The target was a polymerase beta nucleotidyltransferase domain-containing protein, possibly just one domain of it.

Target sequence: MIEEVVEELKLYPWIIAVYLFGSQATGKAKPYSDYDICVITEPKITKAQRREILSFSSRKIDISIFWDLPIYIRFRVLSEGKPLFVRDEKKLHRIKARAFKEYWDFKPLLERHLKRVLSNV

Starting minibinder sequence: NEFKKIVELAEKIRALMAELMKKSEEAREFAKRVMDRVFKLVEDPSLSDKEIFSELEDLFKKAEKELKKSQ

Modelled complex:
């Protein structure tokens, strides 16, 4: 099921990597859990390319495009997910480095925000 | 996953450098060089995740030693 989807996704040369993430990747899946699949594309893709990727979604398979995800979810895909396919290790490395830097900058801002929200006023 | 381990170790190094930066100007300069090194290691496309983690372990030990020396 997901193996067949990954094999089809490999045919698209502008797809850099495919990750399994969410509960199926972390070992917390229940028997009825969906598969969360994140497709890491070249940064810019056409509307047609986007539709092709998203058309692989089904009742059991939820497809996300990496660049559409919030910073903290991108980080979690890379850090907690499982790579199912990698076309270009060097491009993926640069994407990981970017995600690290964004998370590094984001985490202190989030912590300050939470302190303000949780403060007595 | 080795990327998660890299990030966790980088966070530990950041915590040590935050302590060191309180100590002196020389310690602050050392801490800045350590954090620059962390980013350069993570960004280096010639290094595998395993190699990055190994380099960060060595950097962490160096940072711990410097912190003890400053106490």
């Amino acid at each position: 099921m997901i193996e067949e989807v990954v094999e089809e996704l490999k045919l698209y040369p502008w797809i850099i990597a495919v990750y399994l993430f969410g509960s199926q990747a972390t070992g917390k899946a229940k028997p009825y859990s969906d598969y969360d699949i994140c497709v890491i594309t070249e940064p810019k893709i056409t509307k047609a390319q986007r539709r092709e990727i998203l058309s692989f979604s089904s009742r059991k398979i939820d497809i996300s495009i990496f660049w559409d995800l919030p910073i903290y979810i991108r980080f979690r895909v890379l850090s907690e997910g499982k790579p199912l396919f990698v076309r270009d290790e060097k491009k993926l490395h640069r994407i990981k480095a970017r995600a690290f830097k964004e998370y590094w900058d984001f985490k202190p801002l989030l912590e300050r925000h939470l302190k303000r929200v949780l403060s007595n006023v | 996953n080795e990327f998660k381990k890299i990030v966790e170790l980088a966070e530990k190094i950041r915590a040590l450098m935050a302590e060191l930066m309180k100590k002196s100007e020389e310690a602050r300069e050392f801490a800045k060089r350590v954090m620059d090194r962390v980013f350069k290691l993570v960004e280096d496309p010639s290094l595998s995740d395993k190699e990055i983690f190994s380099e960060l372990e060595d950097l962490f030990k160096k940072a711990e030693k410097e912190l003890k020396k400053s106490q």

All structures and effects described here were computed, not measured, with each outcome drawn from a comparison of predicted interfaces.

## Variant 1: Lys69Arg

The predicted effect of Lys69Arg on binding was neutral. This position in the binder's third helix made no steady contact with the target as either lysine or arginine, and the swap preserved its positive charge. The starting design remained the reference.

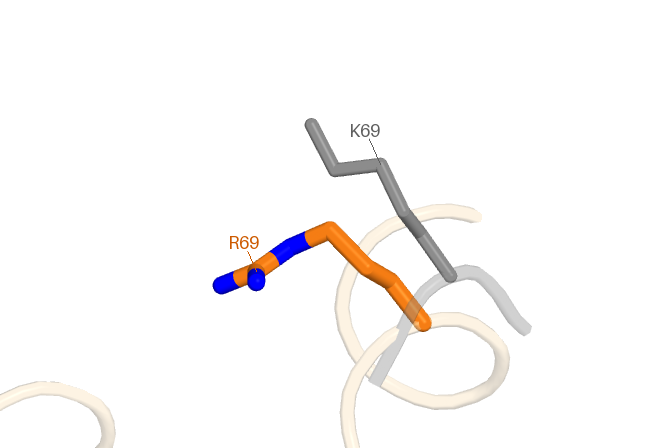
Lys69Arg, with the old side chain in gray and the new one in orange; target residues are blue in the close-ups, but none is near enough to appear here. The close-ups each come from a single predicted structure, whose polar contacts are dashed; the text goes by what most predictions agree on, which may be fewer bonds.

## Variant 2: Ala10Trp and Arg14Ile

The binder was altered by Ala10Trp and Arg14Ile, and its predicted grip loosened. In the reference's first helix, Ala10 lay against target Phe100 and Trp104, while Arg14 rested on Trp104 and hydrogen-bonded to its backbone. The variant could not be placed reliably on the target. Tryptophan may have crowded a space suited to alanine, and isoleucine cannot make that side-chain hydrogen bond, but the effects could not be separated. Neither mutation was kept.

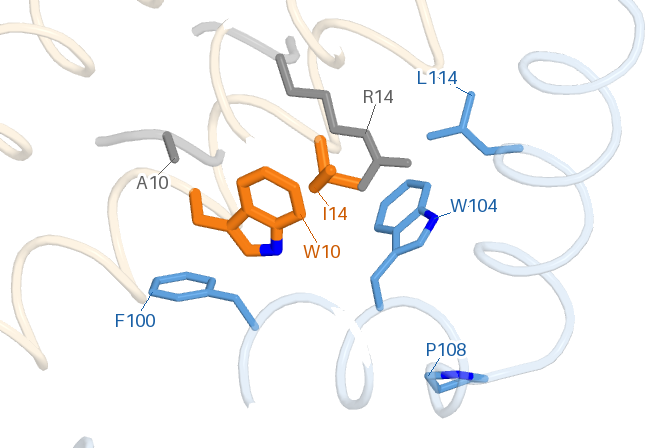
Ala10Trp and Arg14Ile, with target Phe100, Trp104, Pro108 and Leu114.

## Variant 3: Pro45Phe

The Pro45Phe change was predicted to hurt binding. Pro45, in the loop between the binder's second and third helices, only grazed target His93, and with phenylalanine the complex became uncertain. A bulky nonpolar ring may have been a poor match for the polar patch around target His93 and Arg94. Proline stayed.

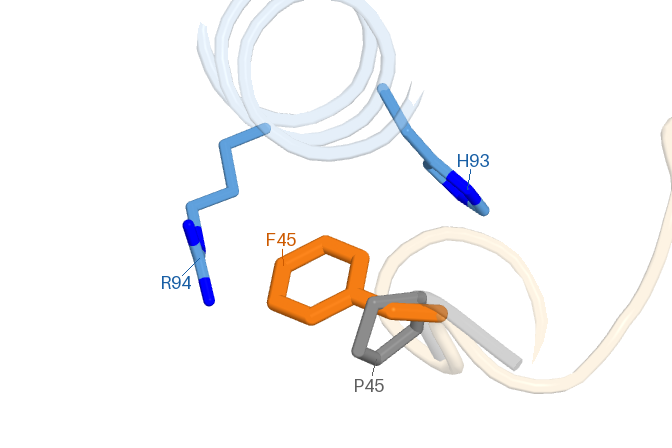
Pro45Phe, with target His93 and Arg94.

## Variant 4: Phe3Thr

Adding Phe3Thr to the binder was expected to make binding much weaker. Phe3, early in the first helix, nestled among target Phe75, Leu78, Ser79, Lys96 and Phe100. Small, polar threonine probably left this largely hydrophobic pocket underfilled. No dependable binding arrangement emerged, and the mutation was dropped.

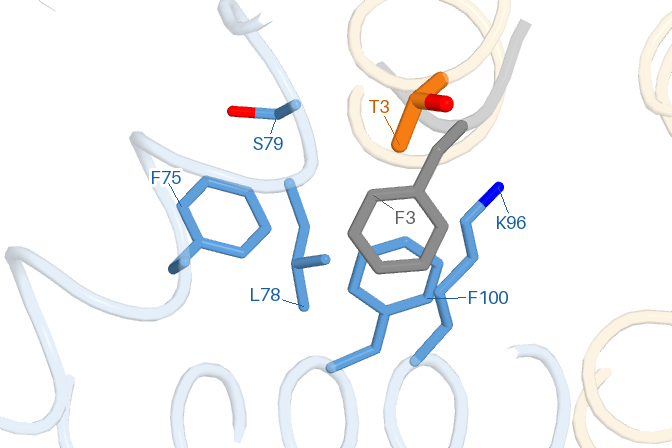
Phe3Thr, with target Phe75, Leu78, Ser79, Lys96 and Phe100.

## Variant 5: Leu47Val

The computed effect of Leu47Val on binding was negative. Binder loop residue Leu47 had only a glancing contact with target His93, yet the valine variant's position on the target was uncertain. The contacts did not explain this result, and leucine was retained.

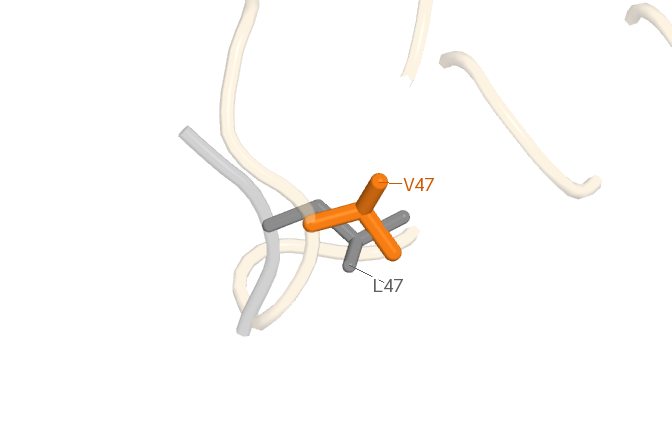
Leu47Val, with no target residue near enough to be drawn.

## Variant 6: Arg14Lys

With Arg14Lys, the binder's modelled grip stayed about as it was. Lysine still leaned on target Trp104 but lacked arginine's hydrogen bond to the backbone there. That bond therefore seemed dispensable when a long, positively charged side chain maintained the packing. The reference was unchanged.

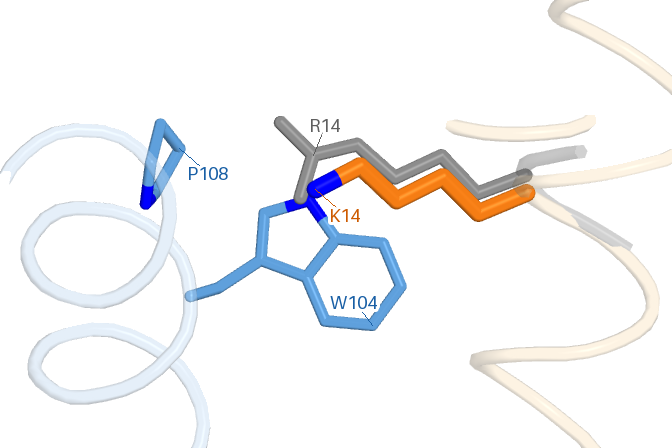
Arg14Lys, with target Trp104 and Pro108.

## Variant 7: Phe3Trp and Met35Leu

Together, Phe3Trp and Met35Leu were neutral for predicted binding. Binder Trp3 kept contact with target Leu78 and Lys96 but not with Phe75, Ser79 or Phe100. In the second helix, Leu35 met target Trp104 as methionine had.

Elsewhere, binder Asn1 lost its hydrogen bond to the target Leu78 backbone and its contact with Ser79, while binder Val38 reached target Phe100. Gains and losses may have balanced, though neither mutation was tested alone. The pair was not carried forward.

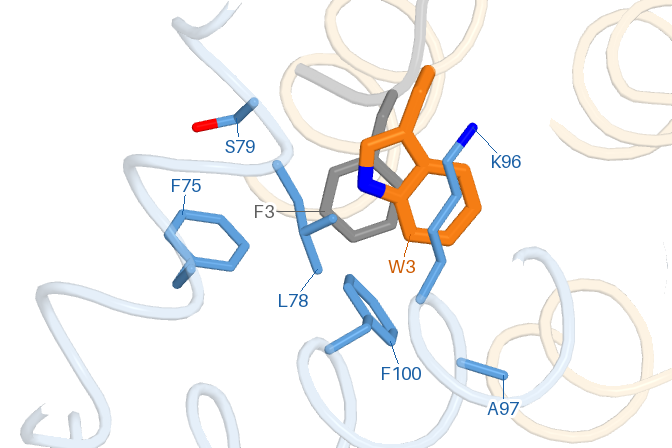
Phe3Trp, with target Phe75, Leu78, Ser79, Lys96, Ala97 and Phe100.

## Variant 8: Phe3Leu

Introducing Phe3Leu was expected to weaken binding sharply. Leucine is hydrophobic, but like threonine it gave no reliable complex in place of the ring that had sat between target Phe75, Leu78 and Phe100. Since tryptophan had been tolerated alongside Met35Leu, the pocket appeared to favor a large aromatic side chain. Phe3 stayed.

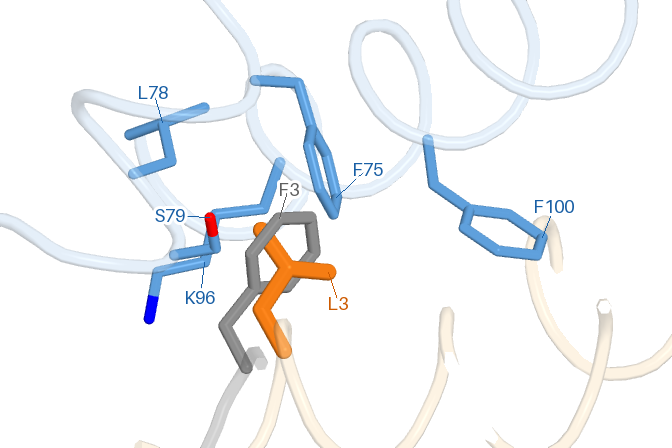
Phe3Leu, with target Phe75, Leu78, Ser79, Lys96 and Phe100.

## Variant 9: Asp44Thr

The predicted effect of Asp44Thr on binding was negative. Binder Asp44 hydrogen-bonded to target His93 through its backbone, which threonine could in principle also do, but the variant's placement was uncertain. The β-branched side chain may have disturbed the loop shape that presented this bond. The mutation was discarded.

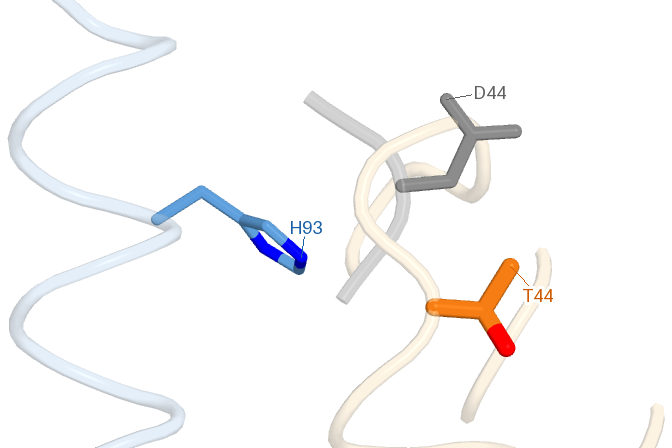
Asp44Thr, with target His93.

## Variant 10: Pro45Glu

Pro45Glu tightened the binder's predicted grip. Where proline had merely brushed target His93, glutamate lay against both His93 and Arg94 and formed a salt bridge with Arg94. Binder Glu11 also gained packing against target Lys107. A negative charge appeared to suit this basic patch in a way that phenylalanine had not. This variant became the reference.

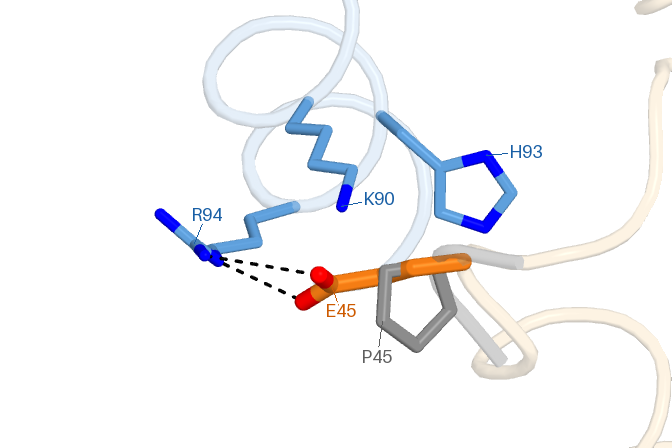
Pro45Glu, with target Lys90, His93 and Arg94.

## Variant 11: Glu45Arg

The Glu45Arg change was computed to hurt binding badly. It replaced the salt-bridge partner of target Arg94 with a positive charge, and the complex could no longer be modelled with confidence. Repulsion from Arg94, and perhaps nearby target Lys90, was a likely cause. Glu45 was kept.

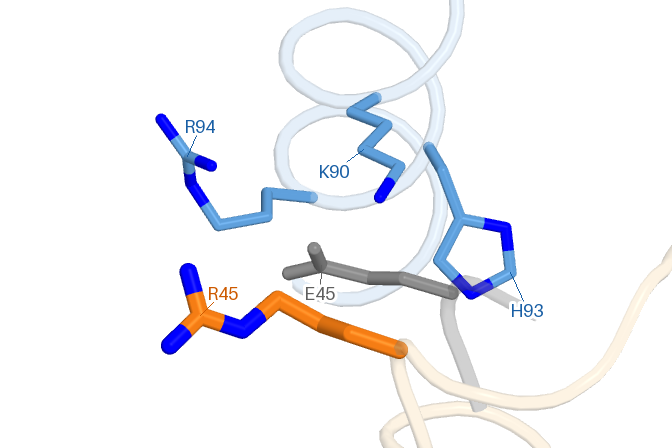
Glu45Arg, with target Lys90, His93 and Arg94.

## Variant 12: Glu43Trp

Adding Glu43Trp was expected to make binding far weaker. In the reference, Glu43 at the end of the binder's second helix formed a salt bridge with target Lys101. With tryptophan, no trustworthy arrangement was found. Loss of the charge, the bulk of the ring or both could have been responsible, and glutamate stayed.

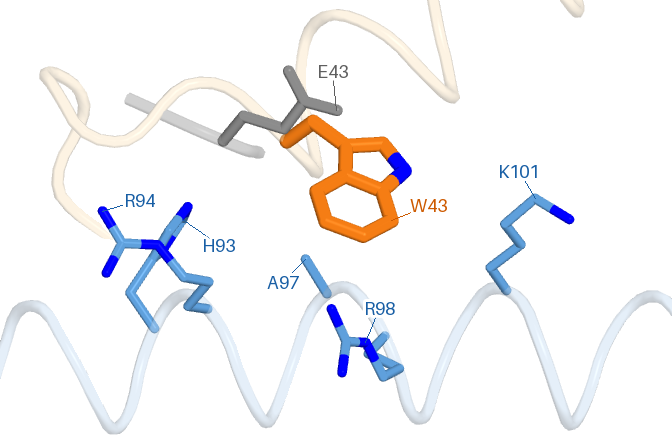
Glu43Trp, with target His93, Arg94, Ala97, Arg98 and Lys101.

## Variant 13: Arg14Tyr

The modelled effect of Arg14Tyr on binding was negative. In this reference, binder Arg14 simply rested against target Trp104, without the earlier hydrogen bond, and tyrosine did the same. The contacts thus offered no explanation for the decline. Arginine was retained.

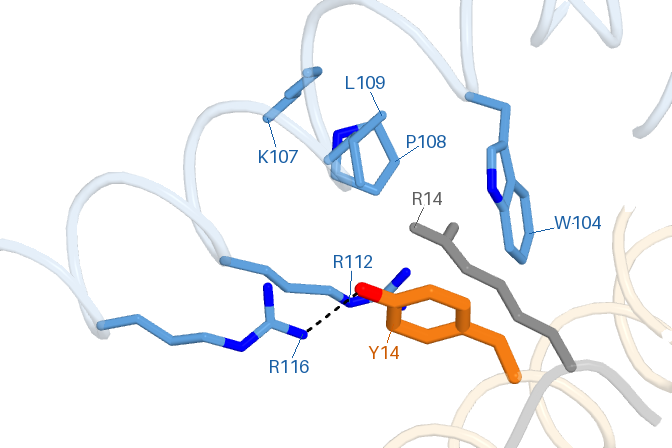
Arg14Tyr, with target Trp104, Lys107, Pro108, Leu109, Arg112 and Arg116.

## Variant 14: Phe39Leu

The binder was altered by Phe39Leu, and its predicted grip tightened greatly. Phe39, in the second helix, had touched target Phe100, Lys101 and Trp104. Leucine kept Phe100 and Lys101 but gave up Trp104, which binder Val38 now contacted. Binder Glu11 gained a hydrogen bond and packing with target Tyr103, while binder Val42 lost contact with target Ala97.

The smaller side chain may have let both binder helices settle more comfortably around the target's aromatic residues. This variant became the reference.

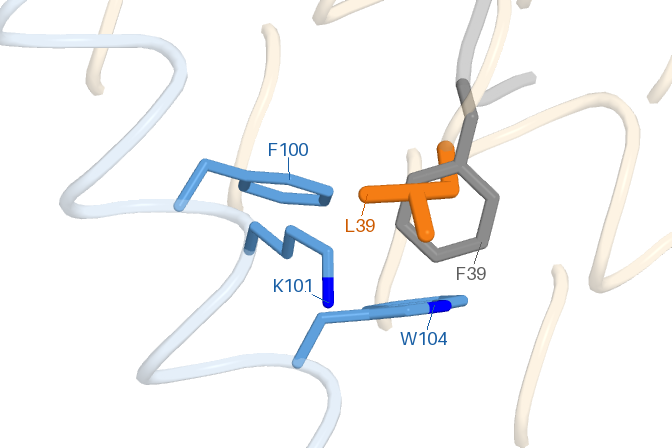
Phe39Leu, with target Phe100, Lys101 and Trp104.

## Variant 15: Arg14Tyr

On the Leu39 reference, the Arg14Tyr change was neutral for predicted binding. Binder Arg14 here hydrogen-bonded to the target Trp104 backbone and lay against Trp104 and Pro108. Tyrosine kept the Trp104 packing, lost the bond and Pro108, and reached target Lys107, which may have compensated. Set beside variant 13, this suggested that the mutation's cost depended on the surrounding interface. Arg14 stayed.

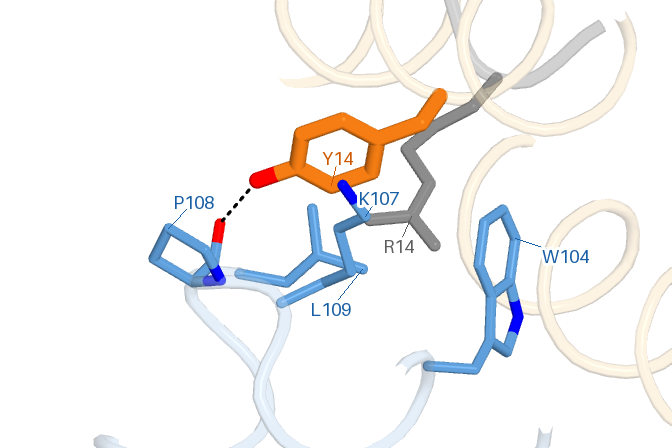
Arg14Tyr in the Leu39 binder, with target Trp104, Lys107, Pro108 and Leu109.

## Variant 16: Lys4Gly and Glu11Asp

Adding Lys4Gly and Glu11Asp to the first helix was expected to make binding tighter. Binder position 4 only skimmed target Ser79, both before and after. Asp11 preserved glutamate's hydrogen bond and packing with target Tyr103, and added packing and a salt bridge with target Lys107. The shorter acid may have been better placed to reach both partners, but neither mutation was isolated, so the gain belonged to the pair. Both were carried forward.

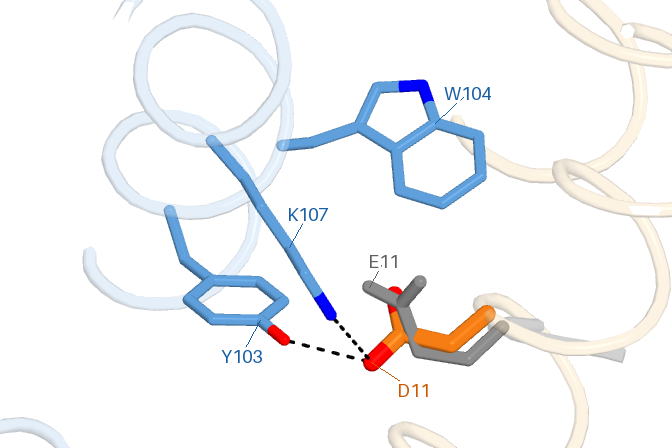
Glu11Asp, with target Tyr103, Trp104 and Lys107.

## Final design

Variant 16 was the best design overall, carrying Lys4Gly, Glu11Asp, Phe39Leu and Pro45Glu. Its interface was modelled with confidence, and its predicted binding was far better than that of the starting design.

Final sequence: NEFGKIVELADKIRALMAELMKKSEEAREFAKRVMDRVLKLVEDESLSDKEIFSELEDLFKKAEKELKKSQ

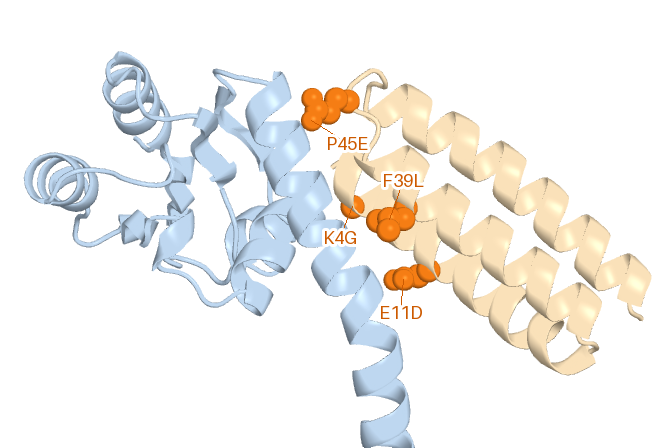
The final complex, with the target in pale blue, the binder in pale orange and the side chains that differ from the start as orange spheres.

## What the predictions favored

The core of the modelled interface was hydrophobic cover for target Phe75, Phe100 and Trp104. The predictions favored a large aromatic residue at binder position 3, where phenylalanine filled the pocket, but leucine over phenylalanine at position 39. Binder Val7, Ala10, Met35, Val38 and Val42 completed this surface. Arg14 covered target Trp104 and Pro108, and lysine was an adequate substitute in the starting design.

Around that core, the predictions favored acidic binder residues facing basic target residues: Glu45 with Arg94, Asp11 with Lys107, and Asp49 with Lys96. Glutamate was also preferred to tryptophan at binder position 43, although its salt bridge with target Lys101 was not seen in the final model. Hydrogen bonds tied binder Asn1 to the backbone of target Leu78 and Gly81, binder Asp11 to target Tyr103, and the backbone of binder Val42 and Asp44 to target His93.

The binder changes to avoid, by these predictions, were smaller nonaromatic residues at position 3, a positive charge or bulky ring at 45, tryptophan at 43, and Ala10Trp combined with Arg14Ile. Tyrosine at 14 was neutral at best, and the loop fared better with Asp44 and Leu47 left in place.